Researcher: The target is an immunoglobulin V-set domain-containing protein from Testudines.

Target sequence: LWRYLRVVTIVLTPPSPVVGGGISLAPQPPPENFLSCSWYRSATVTDPNSLILSYFQYPNPVQTPGPAHTGRETLGPGCALNMAGLMLSDTGNYTVLIPTATNPVRSITVALRVSGKCQPQDPR

Starting binder sequence: SDEDAEEAEVLYHQYRVYLNVAQHYLREARRARRRYGGGSREYRRAYRLYRMFLRMARETARDLREHLEALQ

The predicted pose of the binder on its target:
């Protein structure tokens, strides 16, 4: 039964982000006591060049930018990925790994779609 | 397959994380033994955590090995 599995989804805040704005991609429920989290700019975790950020709790808490880090990404509480200055090219899939002591987590993928701020008939 | 490669990479990532945590608690156990003695609650807790994460790392490594062998 599902009560034995940790269910994690990624919530986008705001749900419909626009060019120039920011976004948070947040695991829900927020992980507690996680050992690490790693965010990938990809639907998969198999390309090391897609790594945006890694966080490791031990031995000392450390966050390390990956090859896909553009300078617009930060890690927030609960392993949330925060991105500023969104561009249309940020549209695509993002995947996170969050190992914990109690529930080894599979990769979790979310799609991000960034749109323009224009009115329906005034594209910018 | 792409799903097979994804599973292998997830298992490898888990293995490395668990091994790093085990190494951390081994160092903590050694510090606690020197500071509080080998019979202390601090030593016993850190050593127990070391053993737990070492076991989890070994189990993950076994799972990864079995996964890779099944692909061949």
């Amino acid at each position: 039964l599902w009560r034995y599995l940790r269910v994690v989804t990624i919530v986008l805040t705001p749900p419909s982000p626009v060019v120039g704005g920011g976004i948070s991609l947040a695991p829900q429920p927020p992980p507690e006591n996680f050992l690490s989290c790693s965010w990938y700019r990809s639907a998969t975790v198999t390309d090391p060049n897609s790594l945006i950020l890694s966080y490791f709790q031990y031995p000392n808490p450390v966050q390390t930018p990956g090859p896909a880090h553009t300078g617009r990404e930060t890690l927030g509480p609960g392993c949330a990925l925060n991105m500023a200055g969104l561009m249309l090219s940020d549209t695509g899939n993002y995947t996170v790994l969050i190992p914990t002591a109690t529930n080894p987590v599979r990769s979790i993928t979310v799609a991000l779609r960034v749109s323009g701020k224009c009115q329906p008939q005034d594209p910018r | 397959s792409d799903e097979d490669a994804e599973e292998a990479e997830v298992l490898y990532h888990q293995y490395r994380v668990y091994l790093n945590v085990a190494q951390h608690y081994l160092r903590e156990a050694r510090r606690a033994r020197r500071r509080y003695g080998g019979g202390s609650r601090e030593y016993r807790r850190a050593y127990r955590l070391y053993r737990m994460f070492l076991r989890m790392a070994r189990e993950t490594a076994r799972d990864l090995r079995e996964h890779l062998e099944a692909l061949q």

Modeller: The structures and binding effects here are model predictions, so experiments might show something different.

Researcher: What happens to affinity for the target when p.Tyr18Asn/p.His24Arg is introduced into the binder?

Modeller: Predicted affinity falls sharply. In the starting binder's first helix, Tyr18 rests against target Leu35 and hydrogen-bonds to the backbone of target Thr100, while His24 lies against target Tyr58. The variant cannot be placed reliably on the target. Asparagine may be too short to replace the tyrosine, but either mutation could be responsible. The start remains the working design.

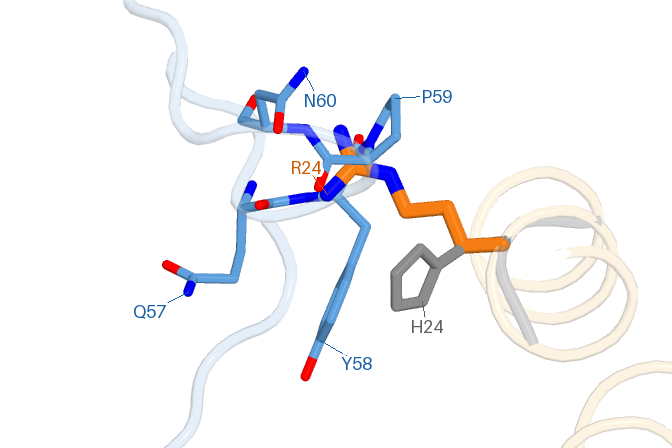
Binder p.His24Arg overlaid on the earlier pose, with the old side chain gray, the new one orange, and target residues including Tyr58 and Pro59 blue. The close-ups each come from a single predicted structure, whose polar contacts are dashed; the text counts only contacts that most of the models share.

Researcher: Is the p.His13Gln/p.Met52Lys variant a stronger binder than the working design?

Modeller: Yes, it is predicted to be stronger, and both mutations carry forward. In the first helix, His13 sits against target Leu97 and Pro99. Glutamine keeps the Leu97 contact and adds a hydrogen bond to target Tyr40. In the second helix, Lys52 grazes target Ala101, where methionine has no steady contact. A flexible amide plausibly suits the tyrosine hydroxyl, though neither mutation can take the credit alone.

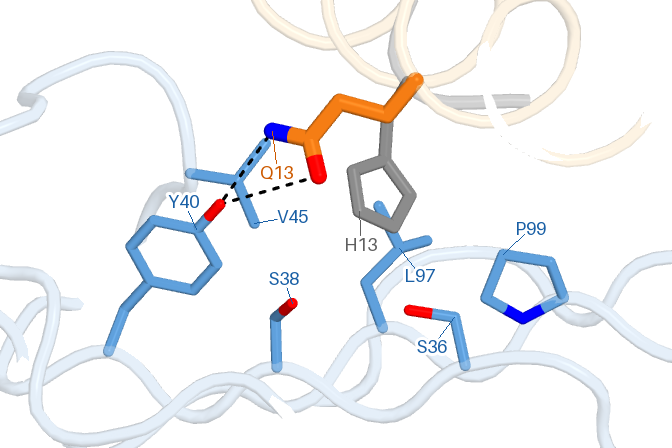
Binder p.His13Gln with target Tyr40, Leu97 and Pro99.

Researcher: What is the net effect on binding of p.Glu6Met/p.Gln14Ile?

Modeller: A large predicted loss. Binder Glu6, early in the first helix, hydrogen-bonds to target Ser107 and the backbone of target Val45. Methionine stays against target Thr44 and Val45 but makes neither bond. Binder Ile14 reaches target Leu97, where glutamine has no steady partner, while binder Val10 loses Leu97 and binder Val17 loses target Ser36. Lost polar anchoring and crowding may both contribute.

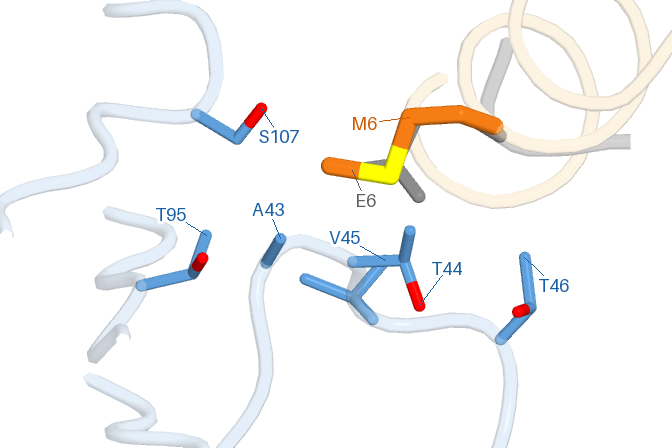
Binder p.Glu6Met with target Thr44, Val45 and Ser107.

Researcher: What's p.Ala5Leu/p.Tyr18Ile likely to do to binding?

Modeller: Likely diminish it greatly. Binder position 5 only brushes target Thr46 with either side chain. At binder position 18, isoleucine loses the hydrogen bond to the target's Thr100 backbone and scarcely reaches its Leu35. Binder Asn20 and Tyr25 also lose hydrogen bonds to target Tyr58. The missing reach of Tyr18 seems the likelier cause, though it is not isolated.

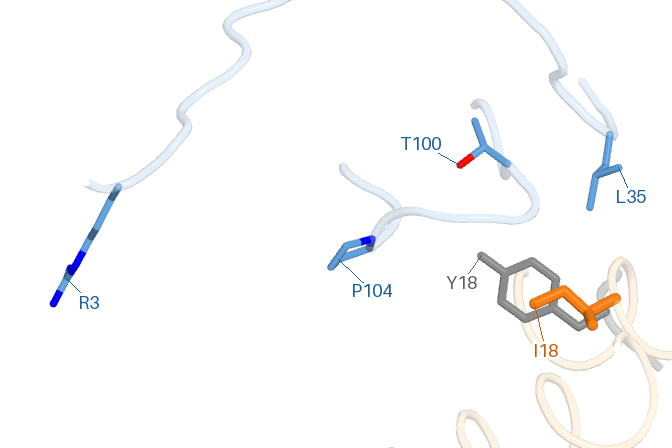
Binder p.Tyr18Ile with target Leu35 and Thr100.

Researcher: Is p.Gln14Leu/p.Glu59Phe a neutral change as far as binding goes?

Modeller: No, it is predicted to be highly detrimental. Binder Leu14 gains a contact with target Pro99 that glutamine lacks, and position 59, in the second helix, has no steady target contact before or after. These contacts do not explain the loss.

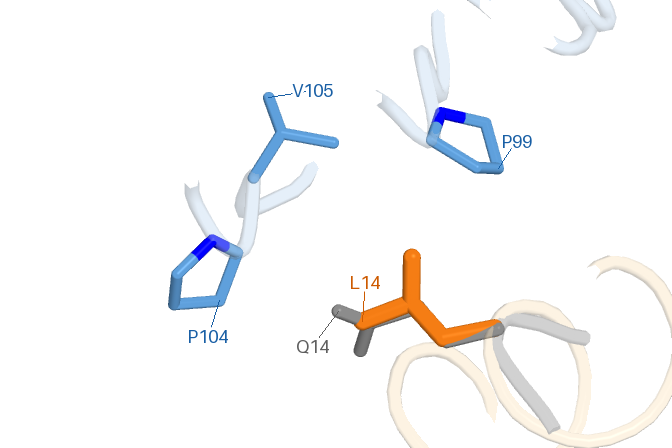
Binder p.Gln14Leu with target Pro99, Pro104 and Val105.

Researcher: Is the p.Gln13Met/p.Lys52Arg variant a poorer binder than the working design?

Modeller: Yes, it is predicted to be far poorer. Binder Gln13 hydrogen-bonds to target Tyr40 and leans on target Leu97, while binder Lys52 just reaches target Ala101. No dependable binding arrangement emerges for the variant. Methionine lacks the amide that pairs with Tyr40, which may matter, but the bulkier arginine could also contribute.

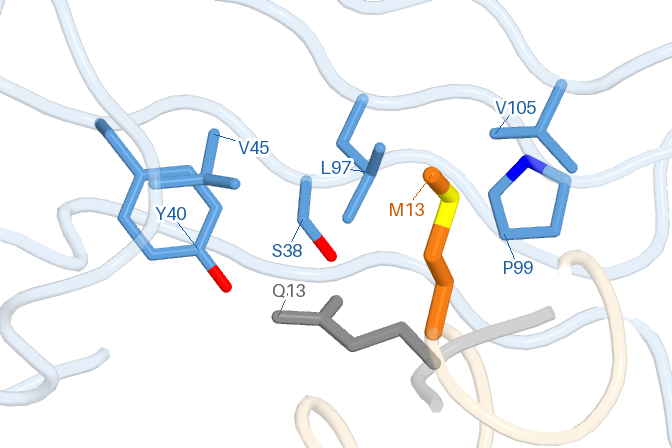
Binder p.Gln13Met with target Tyr40, Val45 and Leu97.

Researcher: What happens to affinity when p.Lys52Phe is introduced?

Modeller: Computed affinity falls steeply. Binder Lys52 only skims target Ala101, yet with phenylalanine the binder has no reliable placement. So slight a contact hardly explains this, although a rigid aromatic ring may suit the edge of that target loop less well than a flexible, charged chain.

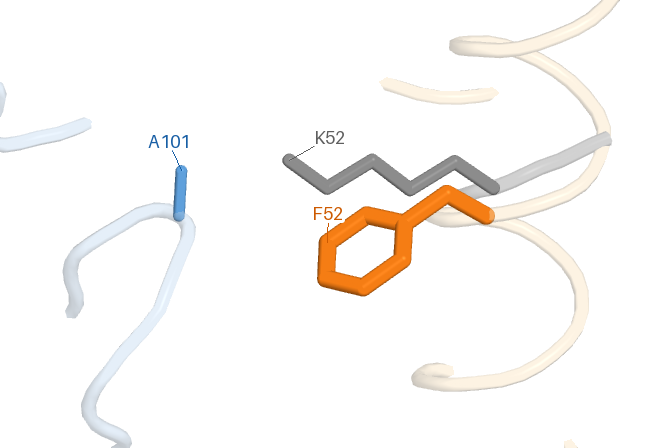
Binder p.Lys52Phe with target Ala101.

Researcher: Is the p.Glu9His variant a stronger binder than the working design?

Modeller: No, it is modelled as much weaker. In the first helix, Glu9 lies against target Val45 and Thr46. Histidine gives up Thr46, keeps Val45, and hydrogen-bonds to the Val45 backbone and target Tyr40. Meanwhile binder Gln13 loses its own bond to Tyr40. The histidine may be competing for that hydroxyl, so a new hydrogen bond need not be a gain.

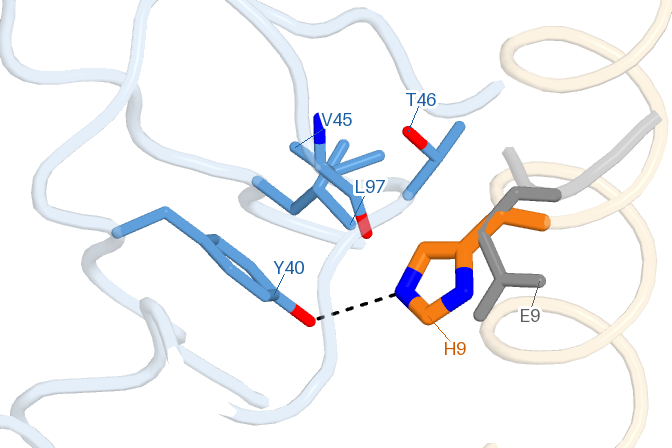
Binder p.Glu9His with target Tyr40, Val45 and Thr46.

Researcher: What is the net effect of altering the working design with p.Met56Arg?

Modeller: A net loss in predicted binding. Met56, in the second helix, nestles against target Ala101. Arginine replaces that contact with a hydrogen bond to the alanine's backbone, and binder Asn20 loses its bond to the backbone of target Tyr58. The alanine's methyl group may be better served by a nonpolar neighbour than by a charge that is costly to take out of water.

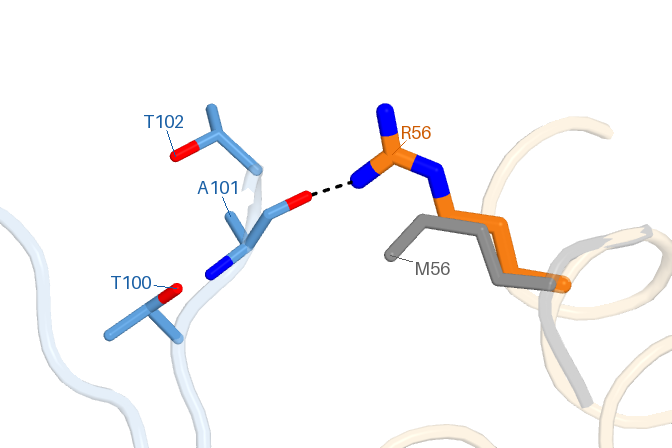
Binder p.Met56Arg with target Thr100, Ala101 and Thr102.

Researcher: What's p.Glu6Asn/p.Tyr25Phe likely to do to binding?

Modeller: Likely enhance it, and both mutations join the working design. Binder Asn6 keeps glutamate's contact with target Thr44 and its hydrogen bonds to the target's Val45 backbone and Ser107, without the charge. Phe25, late in the first helix, still lies against target Tyr58 but cannot hydrogen-bond to it. Binder Asn20 loses its bond to that residue's backbone too, so these bonds appear dispensable. Which mutation supplies the gain is unresolved.

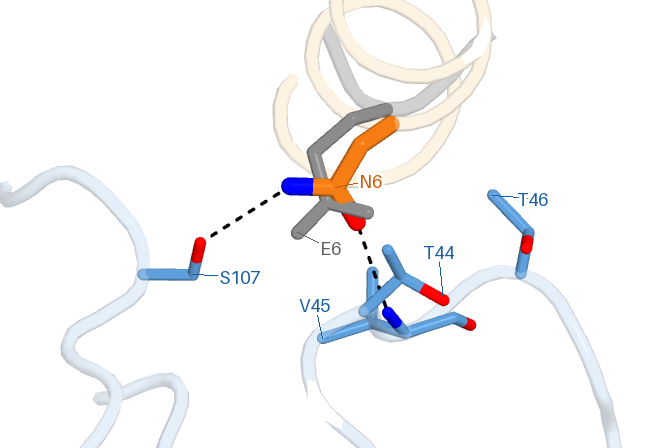
Binder p.Glu6Asn with target Thr44, Val45 and Ser107.

Researcher: Is p.Gln13Tyr/p.Phe53Gln neutral for binding?

Modeller: No, the prediction is that it is very detrimental. It replaces binder Gln13, the partner of target Tyr40 and Leu97, and removes the second helix's Phe53 ring from target Leu35 and Ala101. The variant's position on the target is uncertain. Tyrosine may be too bulky at the first site, or glutamine too polar at the second.

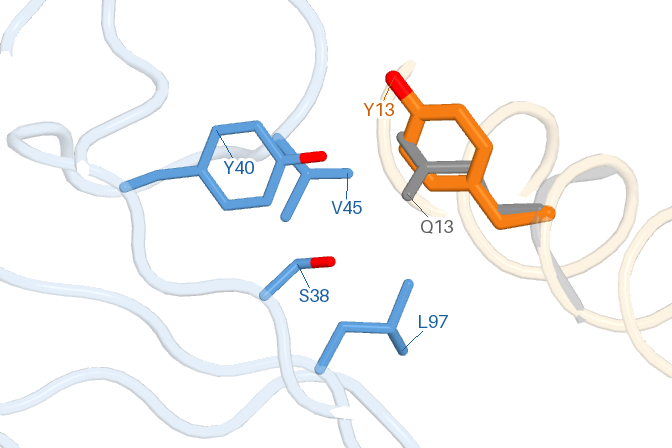
Binder p.Gln13Tyr overlaid on the earlier pose, with target Tyr40, Val45 and Leu97.

Researcher: Is the p.Leu11Met variant a poorer binder than the working design?

Modeller: No, it is predicted to be about equivalent. Neither side chain at this first-helix position makes lasting contact with the target, which fits an uneventful exchange of similar nonpolar residues. The working design keeps Leu11.

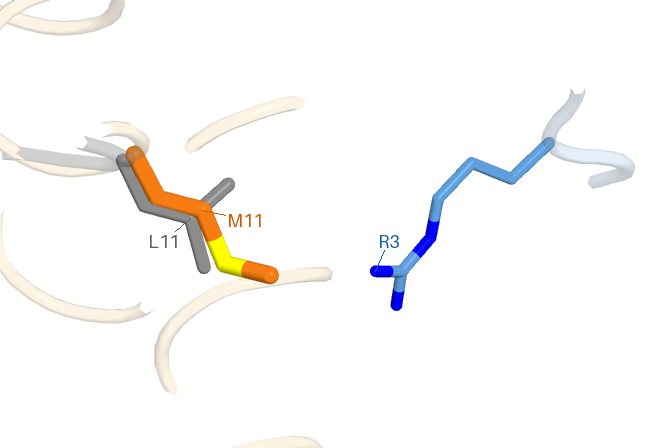
Binder p.Leu11Met with target Arg3.

Researcher: What happens to affinity with p.Gln14Val/p.Val21Trp?

Modeller: Modelled affinity falls a long way. In the current working design, Gln14 hydrogen-bonds to the backbone of target Val105. Valine cannot do that, and only brushes target Leu97, Pro99 and Val105. Binder Trp21 meets target Leu35 and Tyr58 just as Val21 does, but binder Val17 loses target Ser36. The large indole or the branched residue at 14 may disturb how the helix sits.

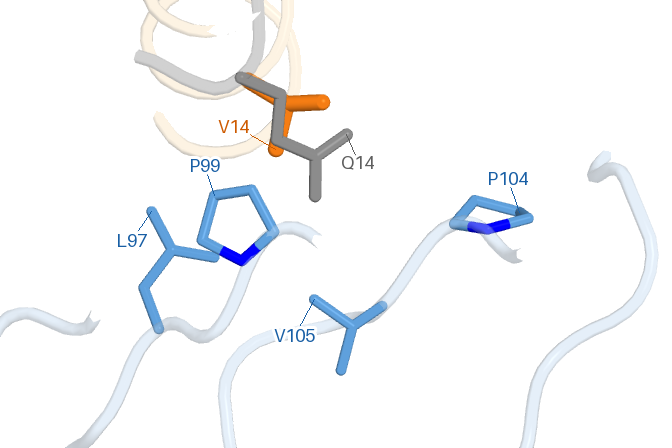
Binder p.Gln14Val with target Leu97, Pro99 and Val105.

Researcher: Does p.Tyr18Val/p.Lys52Ile make a stronger binder?

Modeller: No, a far weaker one is predicted. Binder Val18 loses the tyrosine's hydrogen bond to the target's Thr100 backbone and hardly meets its Leu35. Lys52 in the working design now bonds to the backbone of target Ala101, whereas isoleucine has no steady contact. The binder shifts, bringing its Gln14 against target Pro104. Both mutations remove polar links to the same loop, which may explain the movement.

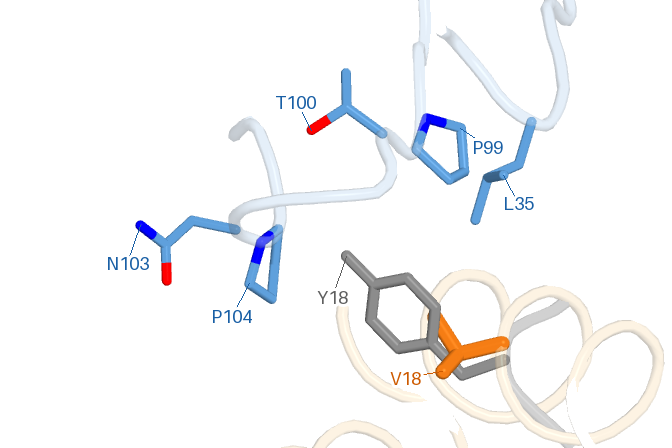
Binder p.Tyr18Val with target Leu35, Thr100 and Pro104.

Researcher: Is p.Val10Ile/p.His67Phe a neutral change?

Modeller: Yes, roughly neutral in the predictions, and it is not carried forward. In the first helix, Val10 touches target Leu97, while isoleucine meets target Ser107 instead, and binder Asn6 loses its hydrogen bond to that serine. Position 67, in the second helix, has no steady contact either way. The gains and losses may simply balance.

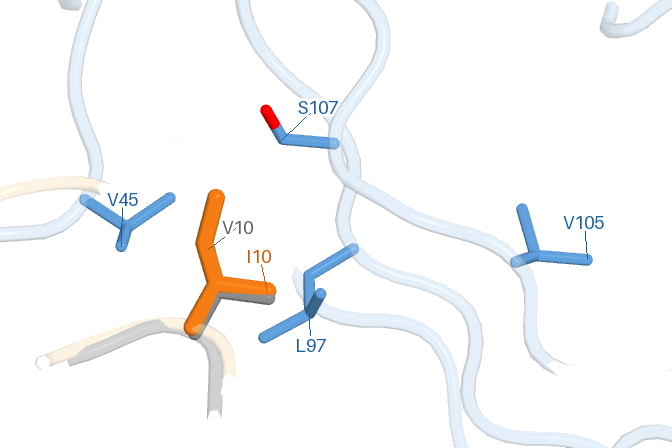
Binder p.Val10Ile with target Leu97, Val105 and Ser107.

Researcher: What's p.Gln14Gly likely to do to binding?

Modeller: Likely enhance it, so Gly14 enters the working design. Glycine gives up the hydrogen bond to the backbone of target Val105 and only grazes that residue. However, binder Val10 gains contacts with target Val105 and Arg106, and binder Tyr18 with target Pro99. Glycine usually costs helix stability, but removing the side chain here may let the helix settle closer to the target loop.

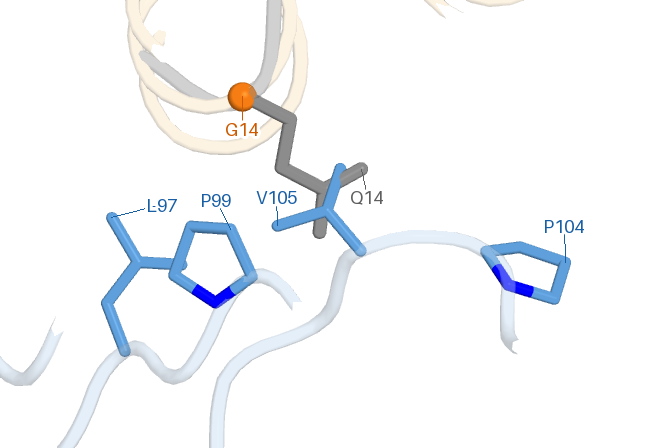
Binder p.Gln14Gly with target Pro99, Pro104 and Val105.

Researcher: Is the p.Gly14Leu/p.Tyr18Phe variant a poorer binder than the working design?

Modeller: Yes, it is expected to be much poorer. Binder Phe18 keeps target Leu35 but loses target Pro99 and, lacking a hydroxyl, the hydrogen bonds to the backbones of target Thr100 and Asn103. Binder Leu14 now lies against Pro99, and binder Val10 loses target Val105. A new salt bridge from binder Glu7 to target Arg106 does not compensate. Both the added bulk and the missing hydroxyl plausibly hurt, and neither mutation is kept.

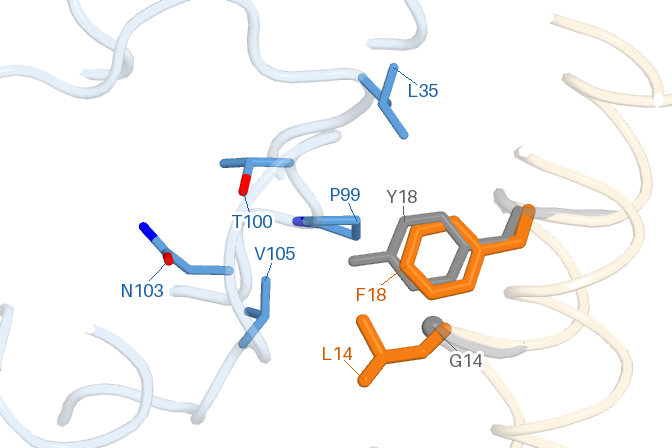
Binder p.Gly14Leu/p.Tyr18Phe with target Leu35, Pro99, Thr100, Asn103 and Val105.

Researcher: Which design ranks best overall?

Modeller: The one carrying p.Glu6Asn/p.His13Gln/p.Gln14Gly/p.Tyr25Phe/p.Met52Lys. It is predicted to bind far better than the start, with a confidently modelled interface.

Its sequence is: SDEDANEAEVLYQGYRVYLNVAQHFLREARRARRRYGGGSREYRRAYRLYRKFLRMARETARDLREHLEALQ

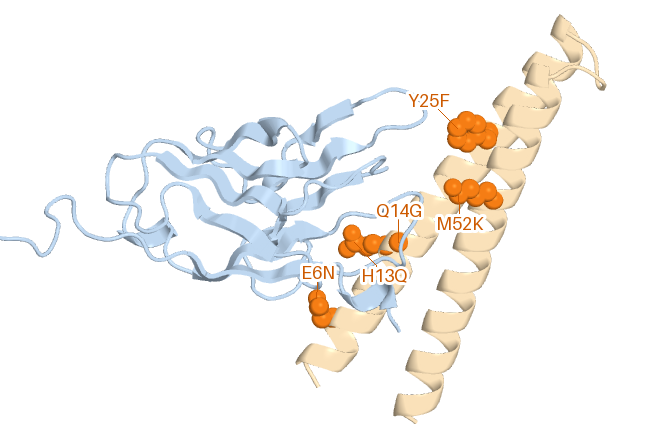
The whole final complex, with the target pale blue, the binder pale orange, and side chains that differ from the start as orange spheres.

Researcher: What does this target want from a binder?

Modeller: Along the binder's first helix, the predictions favor polar anchors among nonpolar contacts. Asn6 bonds to the target's Val45 backbone, Gln13 to its Tyr40, and Tyr18 to its Thr100 and Asn103 backbones, with the ring against its Leu35 and Pro99. Binder Glu9 covers target Val45 and Thr46, and glycine at binder position 14 appears to allow a close fit.

Compact valines at binder positions 10, 17 and 21 cover the target surface from Leu97 through Pro99 and Leu35 to Tyr58, where the binder's His24 and Phe25 rings join in. On the second helix, the predictions favor Lys52 bonding to the backbone of target Ala101, with nonpolar Phe53 and Met56 against that alanine.

They disfavor histidine at binder position 9, phenylalanine at 52 and arginine at 56. Variants that replace Gln13 or Tyr18, or put leucine, isoleucine or valine at 14, all fare much worse, though each carries a second mutation. The same caution applies to methionine at 6, tryptophan at 21 and glutamine at 53. An added contact is best judged together with the neighbouring contacts it displaces.